# Side-chain substitutions in a minibinder for S100-A14

The target was protein S100-A14 from Astyanax mexicanus, and the binder was an 80-residue minibinder with three helices. All structures and effects on binding described here were computed from a predicted interface, not measured.

Target sequence: MCSLSLYLSLSQSQFSDLEKAINTLVTNFHSASADKGPSLKADEFKNLLSSQLPNLVKTTGGDAGFGEVMKLMGVKDGEGITFKHFWSLIQNVASSQYGQLSHEKVSKCTCLLL

Starting design: HSERERRRMKRIILELMEEILDEMEEIADINPKKRYMREIIEEMKRKARRMRRNVDDVSDEEFEIFRFLFKIFVSIFLNQ

In silico complex, binder last:
């Protein structure tokens, strides 16, 4: 508890618009996963992305690129989307768009603090 | 400044991240709503430990990507 509490107290960083959008999507995913068993269906996840993160869908090629998004997450045909699949997508986005994701006006000032 | 100082700072930050992840793992063990994230916590702990032990081989890019992912994941974890 002490290390996490210290991190929270020292971290005053603002999330970028992309980070905020990702957190909103995760919140909506968690709400759907209140049943704890099922994953989201491909159609449900696609609709969630398109409605909550339309700019991310555009960046990945829109409707034509959704199949590539599913592939990047490691989702097999007919398989539902779990949180672990979603996290794989976030990892790939971060790796491919490093400069855009980490280029915040305050990041230089807070880098040494976390 | 010096490359040695930068490596020392990376090592310190990674060690702190490992401690935070240990605390998050303990929380996930007793909170059913967060238990599904336990595998990811374990994966991040392994990566942080590997990077700390091999800090000479960790590029600034790799470190900053990991740090970004850590920040996002902590936010998700706390939001449930």
């Amino acid at each position: 508890m002490c290390s996490l509490s210290l991190y929270l107290s020292l971290s005053q960083s603002q999330f970028s618009d992309l980070e905020k959008a990702i957190n909103t999507l995760v919140t909506n995913f968690h709400s759907a996963s209140a049943d704890k068993g099922p994953s989201l269906k491909a159609d449900e996840f696609k609709n969630l992305l398109s409605s909550q993160l339309p700019n991310l869908v555009k960046t990945t090629g829109g409707d034509a690129g959704f199949g590539e998004v599913m592939k990047l997450m490691g989702v097999k045909d007919g398989e539902g989307i779990t949180f672990k699949h979603f996290w794989s997508l976030i990892q790939n986005v971060a790796s491919s768009q490093y400069g855009q994701l980490s280029h915040e006006k305050v990041s230089k000032c807070t880098c040494l603090l976390l | 400044h010096s490359e040695r100082e930068r490596r020392r700072m990376k090592r310190i930050i990674l060690e702190l991240m490992e401690e935070i992840l240990d605390e998050m793992e303990e929380i996930a063990d007793i909170n059913p709503k967060k238990r599904y994230m336990r595998e990811i916590i374990e994966e991040m702990k392994r990566k942080a430990r590997r990077m700390r032990r091999n800090v000479d081989d960790v590029s600034d890019e790799e470190f900053e990507i990991f740090r970004f992912l850590f920040k996002i994941f902590v936010s998700i974890f706390l939001n449930q």

In the starting design, binder helix 3 made most of the contacts. Its Leu69, Ile72, Phe73 and Ile76 gathered around target Trp87, while Glu61, Glu64 and Ile65 lay against target Tyr98. From helix 2, Tyr36, Met37 and Ile40 covered target Phe83, and Glu39 and Glu43 formed salt bridges with target Lys84. Helix 1 met the target's N-terminal end through Glu19, Ile20 and Glu23. This was the first working design, a role that passed to any mutant that improved on it.

1. Valine in place of Ile40, with threonine in place of Ile76, was predicted to enhance binding greatly. Val40 kept target Phe83 and Trp87 and added Lys84. Thr76 left those two rings, stayed on target Val26 and reached target Thr27. The binder shifted, giving up salt bridges to target Lys84 and Glu19. Smaller side chains may have let the helices settle better, though neither substitution could be credited alone. This mutant became the working design.

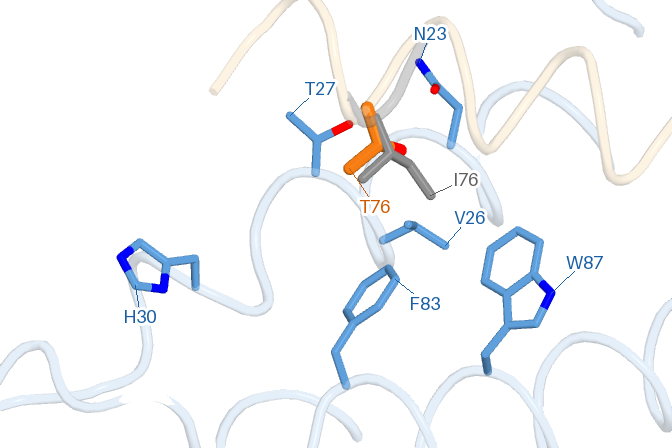
Threonine (orange) in place of Ile76 (gray), with target residues including Val26, Thr27, Phe83 and Trp87 in blue. The close-ups each come from a single predicted structure, whose polar contacts are dashed; the text follows the consensus of the predictions, so the two can differ.

2. For the mutant with tyrosine in place of Met37 and glutamine in place of Thr76, predicted binding deteriorated sharply. Met37 had rested on target Phe83, and Thr76 on target Val26 and Thr27. The mutant could not be placed reliably, so crowding by the two larger side chains was only a possible explanation. Both were discarded.

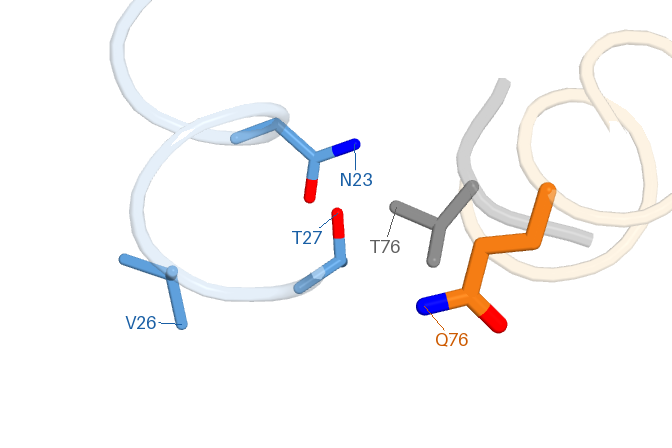
Glutamine in place of Thr76, near target Asn23, Val26 and Thr27.

3. Relative to the working design, tryptophan in place of Glu23 and valine in place of Ile27 greatly weakened the modelled association. Both original helix 1 residues had only grazed target Leu4, with Glu23 also brushing target Ser3. No dependable arrangement emerged for the mutant, and such light contacts did not explain so large a loss.

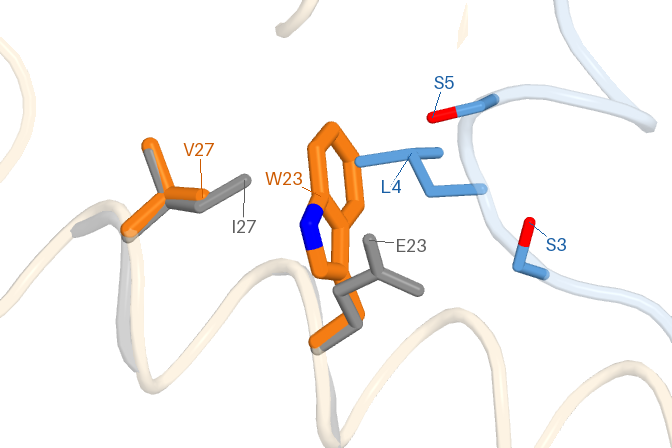
Tryptophan in place of Glu23 and valine in place of Ile27, near target Ser3, Leu4 and Ser5.

4. Valine in place of Ile20 plus arginine in place of Glu61, set against the working design, came out stronger in predicted binding. Ile20 had been only skimming target Leu4 and Leu114, whereas Val20 sat against target Ser3, Leu4 and Tyr7, and nearby Glu23 gained hydrogen bonds to target Ser3. Arg61 stayed on target Tyr98 and added a hydrogen bond to the backbone of target Ser95, a role suited to a long side chain tipped with donors. Either site could have supplied the gain, and both substitutions were carried forward.

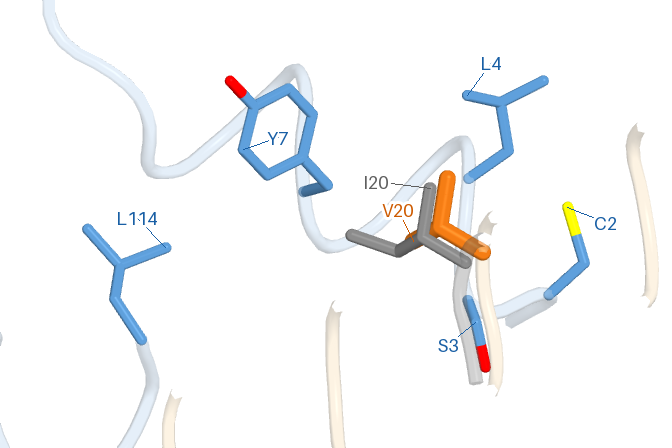
Valine in place of Ile20, near target Ser3, Leu4, Tyr7 and Leu114.

5. With valine in place of Leu16 and alanine in place of Lys71, the mutant was expected to be a far inferior binder. Val16 lost the contact with target Leu114. Lys71 had lain against target Phe15, but alanine only brushed target Tyr7, and Ser75 lost its hydrogen bond to target Asn23. The shorter side chains probably lacked the reach these sites needed, and neither was kept.

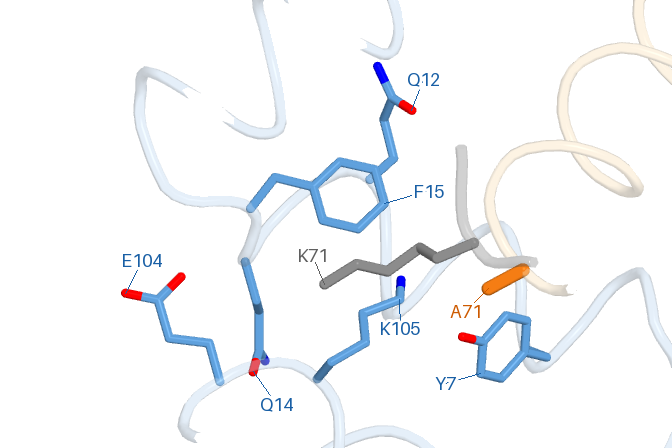
Alanine in place of Lys71, near target Tyr7, Phe15 and Glu104.

6. The mutant with tryptophan in place of Ile65 was one to drop, with much worse predicted binding. Ile65 had fitted against target Ser95 and Tyr98, and the mutant found no convincing position on the target. As the only substitution, tryptophan accounted for the loss, plausibly because its rigid double ring was too large for the space between the helices.

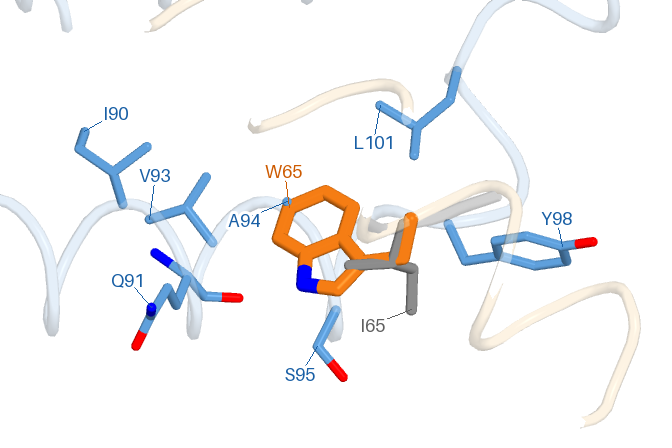
Tryptophan in place of Ile65, near target Ala94, Ser95 and Tyr98.

7. According to the prediction, tyrosine in place of Met37 with leucine in place of Phe73 likely diminished binding a great deal. Tyr37 kept target Phe83 and added a hydrogen bond to target His30, while Leu73 held target Trp87 but not Phe83. Elsewhere, Tyr36 came off target Phe83 and Leu69 off target Ala94. The new hydrogen bond apparently did not repay the lost packing, and the pair was set aside.

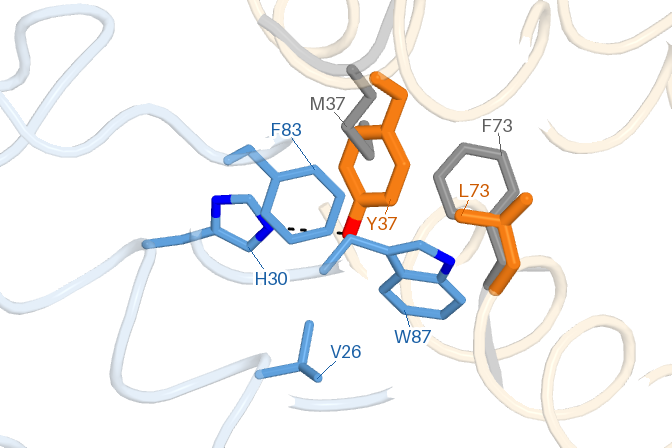
Tyrosine in place of Met37 and leucine in place of Phe73, near target His30, Phe83 and Trp87.

8. For the mutant with glutamate in place of Leu78, computed binding fell steeply. Leu78 had made a hydrophobic contact with target Leu8, and no trustworthy complex was obtained after the change. A carboxylate is costly to strip of water, which likely made it a poor partner for this nonpolar spot. Leucine stayed.

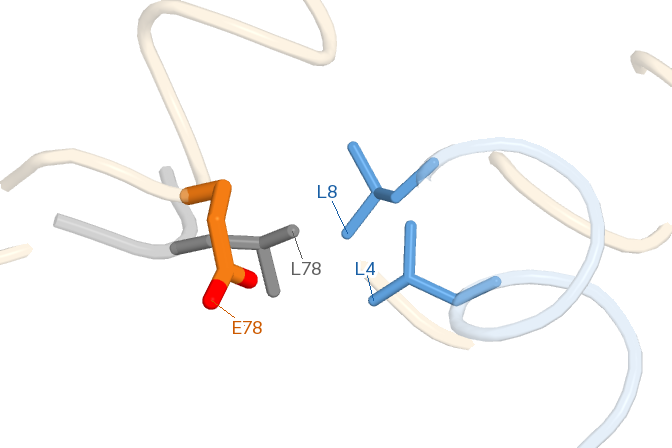
Glutamate in place of Leu78, near target Leu4 and Leu8.

9. Compared with the working design, lysine in place of the binder's Glu19 and isoleucine in place of Phe70 severely weakened the predicted association. Glu19 had hydrogen-bonded to target Ser3, and Phe70 had leaned on target Tyr7. The mutant reversed a charge and removed an aromatic ring along the same stretch of target, but its placement was too uncertain to show which mattered.

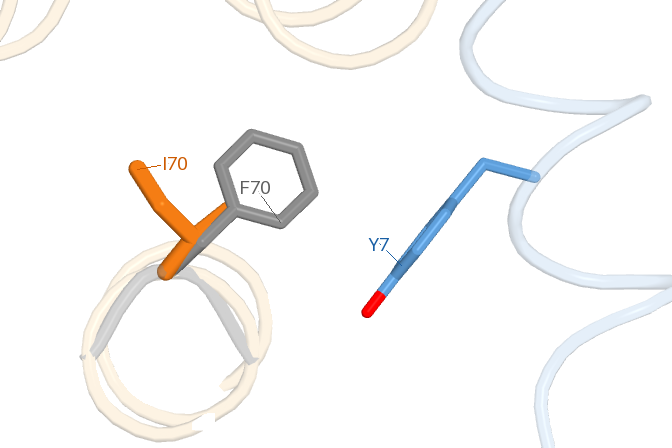
Isoleucine in place of Phe70, beside target Tyr7.

10. Serine in place of the binder's Glu19 plus valine in place of Leu69, versus the working design, gave far weaker modelled binding. Ser19 made no lasting contact where glutamate had bonded to target Ser3. Leu69 had spanned target Trp87, Ile90, Gln91 and Ala94, but valine reached only Trp87 and Gln91. Hydrogen bonds from Glu43 and Arg61 also disappeared. A restored salt bridge from Glu39 to target Lys84 was evidently not enough to compensate.

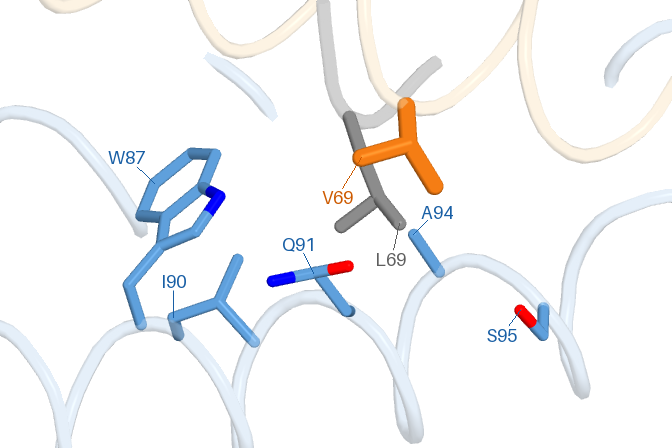
Valine in place of Leu69, near target Trp87, Ile90, Gln91 and Ala94.

11. With methionine in place of both Glu43 and Gln80, the mutant was predicted to be a much poorer binder, and it had no well-defined placement. Glu43 had hydrogen-bonded to target Gln91, and Gln80 to the backbone of target Thr27. Methionine has a similar length but bonds poorly in this way, so at least one site may have depended on its polar group.

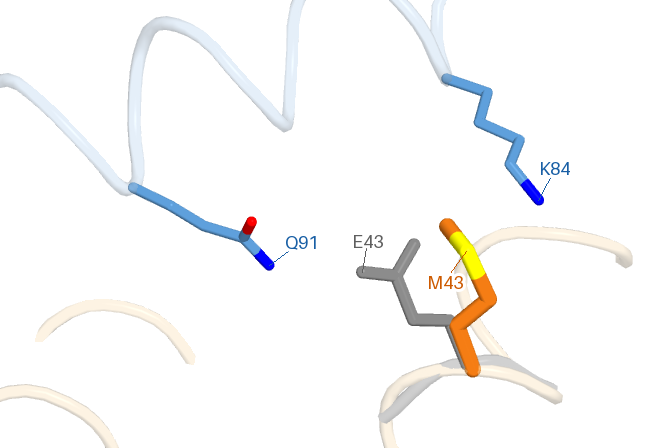
Methionine in place of Glu43, near target Lys84 and Gln91.

12. The mutant with methionine in place of Phe68 and alanine in place of Leu78 was rejected, its computed binding being far worse. The Phe68 ring had bridged target Glu19, Ile22, Ala94 and Leu101, while Leu78 had covered target Leu8. Loss of hydrophobic surface was a reasonable explanation, although the mutant's own contacts could not be established.

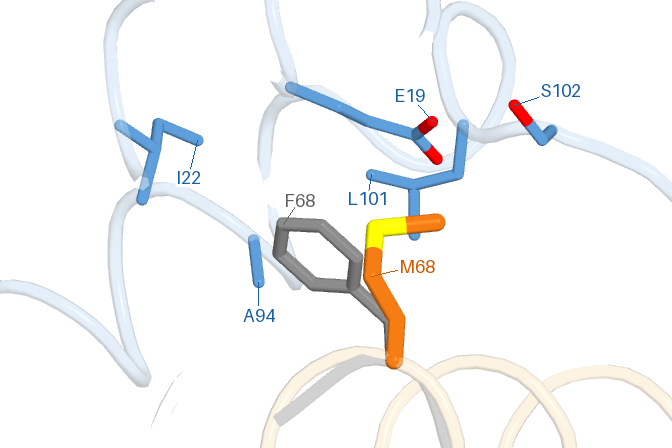
Methionine in place of Phe68, near target Glu19, Ile22, Ala94 and Leu101.

13. By the prediction, threonine in place of Val20 likely diminished binding. Threonine kept target Leu4 but lost target Ser3 and Tyr7, and the binder's Glu19 and Glu23 lost their hydrogen bonds to that serine. Because threonine has nearly the shape of valine, with a hydroxyl for one methyl, the result suggested a preference for a nonpolar side chain. Valine was retained.

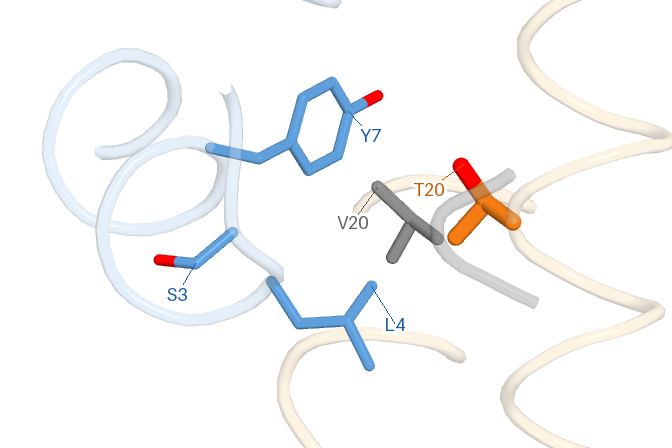
Threonine in place of Val20, near target Ser3, Leu4 and Tyr7.

14. For the mutant with only leucine in place of Phe73, predicted binding improved. Leu73 touched target Phe83 and Trp87, as phenylalanine had. Lys71 gained target Tyr7 and Val74 gained target Leu4 and Leu8, although helix 1 gave up contacts with target Ser3 and Tyr7. The smaller side chain may have let helix 3 seat more closely, and this became the working design. Mutant 7 differed from it only by Tyr37, which implicated the tyrosine in that earlier loss.

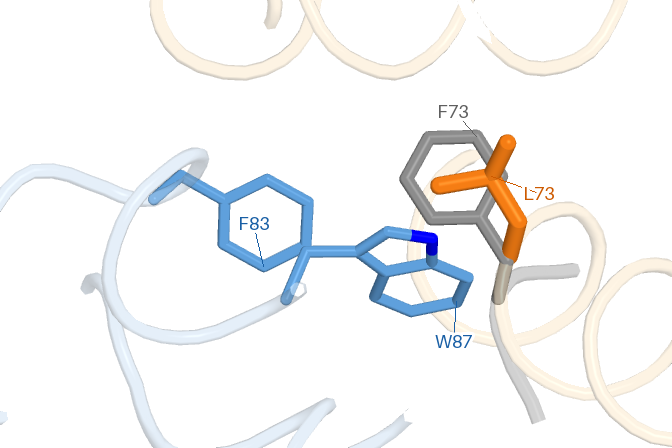
Leucine in place of Phe73, beside target Phe83 and Trp87.

15. Relative to the new working design, glutamine in place of both Tyr36 and Thr76 greatly weakened the computed association, leaving no reliable placement. Tyr36 had lain across target His30, Pro38 and Phe83, a surface suited to a flat ring, and Thr76 against target Val26 and Thr27. Gln76 had now appeared in two poor mutants, but never alone, so its share remained uncertain.

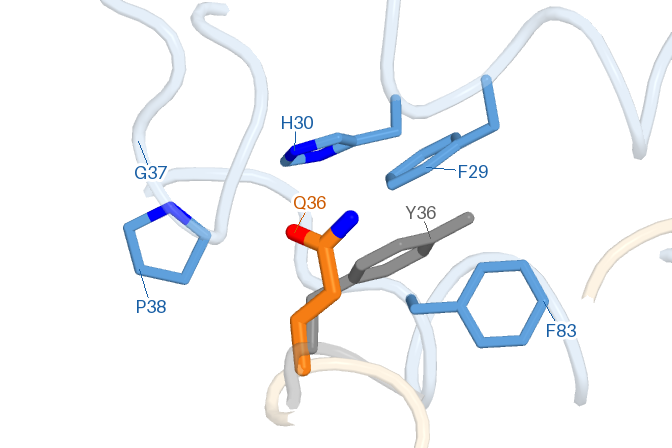
Glutamine in place of Tyr36, near target His30, Pro38 and Phe83.

16. Valine in place of Ile72 plus histidine in place of Ser75, against the working design, was about equivalent in predicted binding. Val72 kept target Asn23, Val26 and Trp87 but lost Phe15. Ser75 had hydrogen-bonded to target Gln12 and Asn23, whereas histidine bonded to target Asn23 and Thr27 and rested against Gln12. A loss at one site may have offset a gain at the other, or both may have been neutral. Neither was adopted.

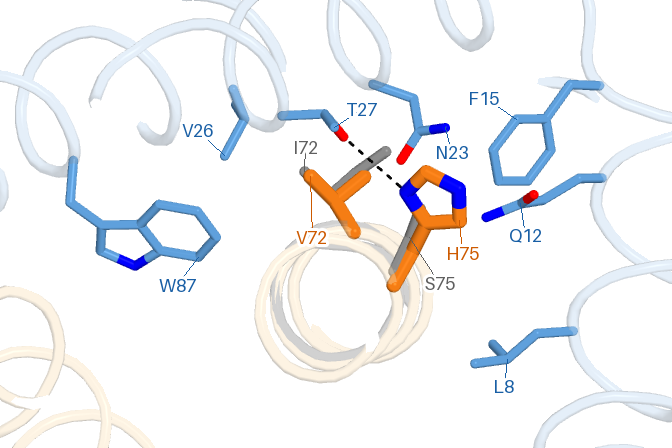
Valine in place of Ile72 and histidine in place of Ser75, near target Gln12, Phe15, Asn23, Thr27 and Trp87.

17. With tyrosine in place of Met37 and valine in place of Ile72, the mutant was expected to bind far less well. Tyr37 again hydrogen-bonded to target His30, but Val72 retained only target Trp87, and Leu73 came off target Phe83. Since Val72 had been tolerated alongside His75, and every mutant with Tyr37 had fared badly, the tyrosine was the likelier cause.

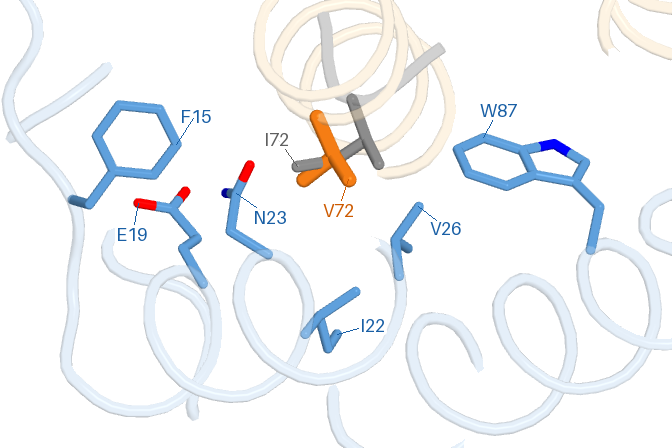
Valine in place of Ile72, near target Phe15, Asn23, Val26 and Trp87.

18. The mutant with leucine in place of both Met17 and Ser75 was dropped for much worse predicted binding. Met17 had only grazed target Leu114, while Leu17 met target Tyr7. Leu75 touched target Asn23 but could not replace serine's hydrogen bonds. The binder shifted, gaining helix 1 contacts while helix 3 lost contacts with target Tyr7, Phe15 and Phe83. This seemed a poor exchange, though neither substitution was tested alone.

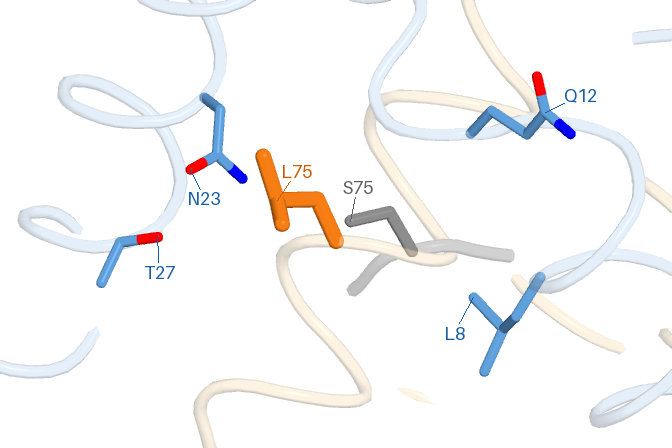
Leucine in place of Ser75, near target Leu8, Gln12, Asn23 and Thr27.

The best design overall was mutant 14, which carried valine in place of Ile20 and of Ile40, arginine in place of Glu61, leucine in place of Phe73 and threonine in place of Ile76. Its interface was modelled with confidence, and its predicted binding was far better than that of the starting design.

Final design: HSERERRRMKRIILELMEEVLDEMEEIADINPKKRYMREVIEEMKRKARRMRRNVDDVSDREFEIFRFLFKILVSTFLNQ

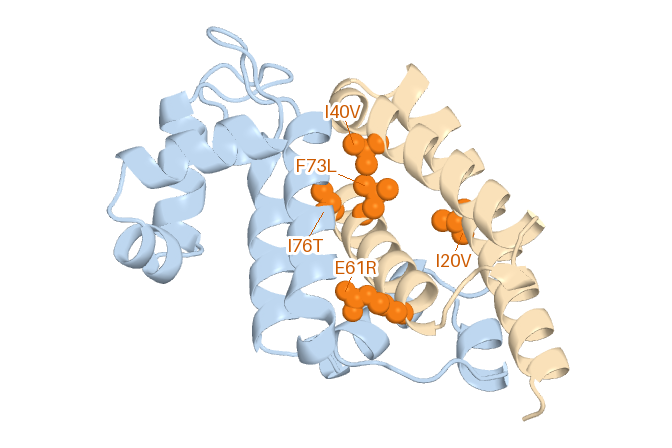
The final complex, with the target in pale blue, the binder in pale orange and the side chains that differ from the start as orange spheres.

Against this target, the predictions favored a hydrophobic core of modest-sized side chains, with Met37, Val40, Leu69, Ile72 and Leu73 covering the patch around target Phe83 and Trp87. Aromatic Tyr36 and Phe68 flanked that core, compact Thr76 met target Val26 and Thr27, and Ile65 and Arg61 faced target Ser95 and Tyr98. Nonpolar residues were preferred at binder positions 20 and 78, opposite target Leu4 and Leu8. The favored designs also kept a long lysine at 71 and hydrogen-bonding side chains at 43, 75 and 80, although the evidence for these, as for many positions, came from paired substitutions.

The predictions most clearly disfavored tryptophan at binder position 65, tyrosine at 37, glutamate at 78 and threonine at 20. Mutants that shortened Leu69 or Lys71, removed the ring at 36, 68 or 70, or put glutamine at 76 also fared poorly. On the whole, they favored slightly smaller side chains that preserved the hydrophobic contacts, and did not reward a new hydrogen bond or salt bridge that came at the expense of core packing.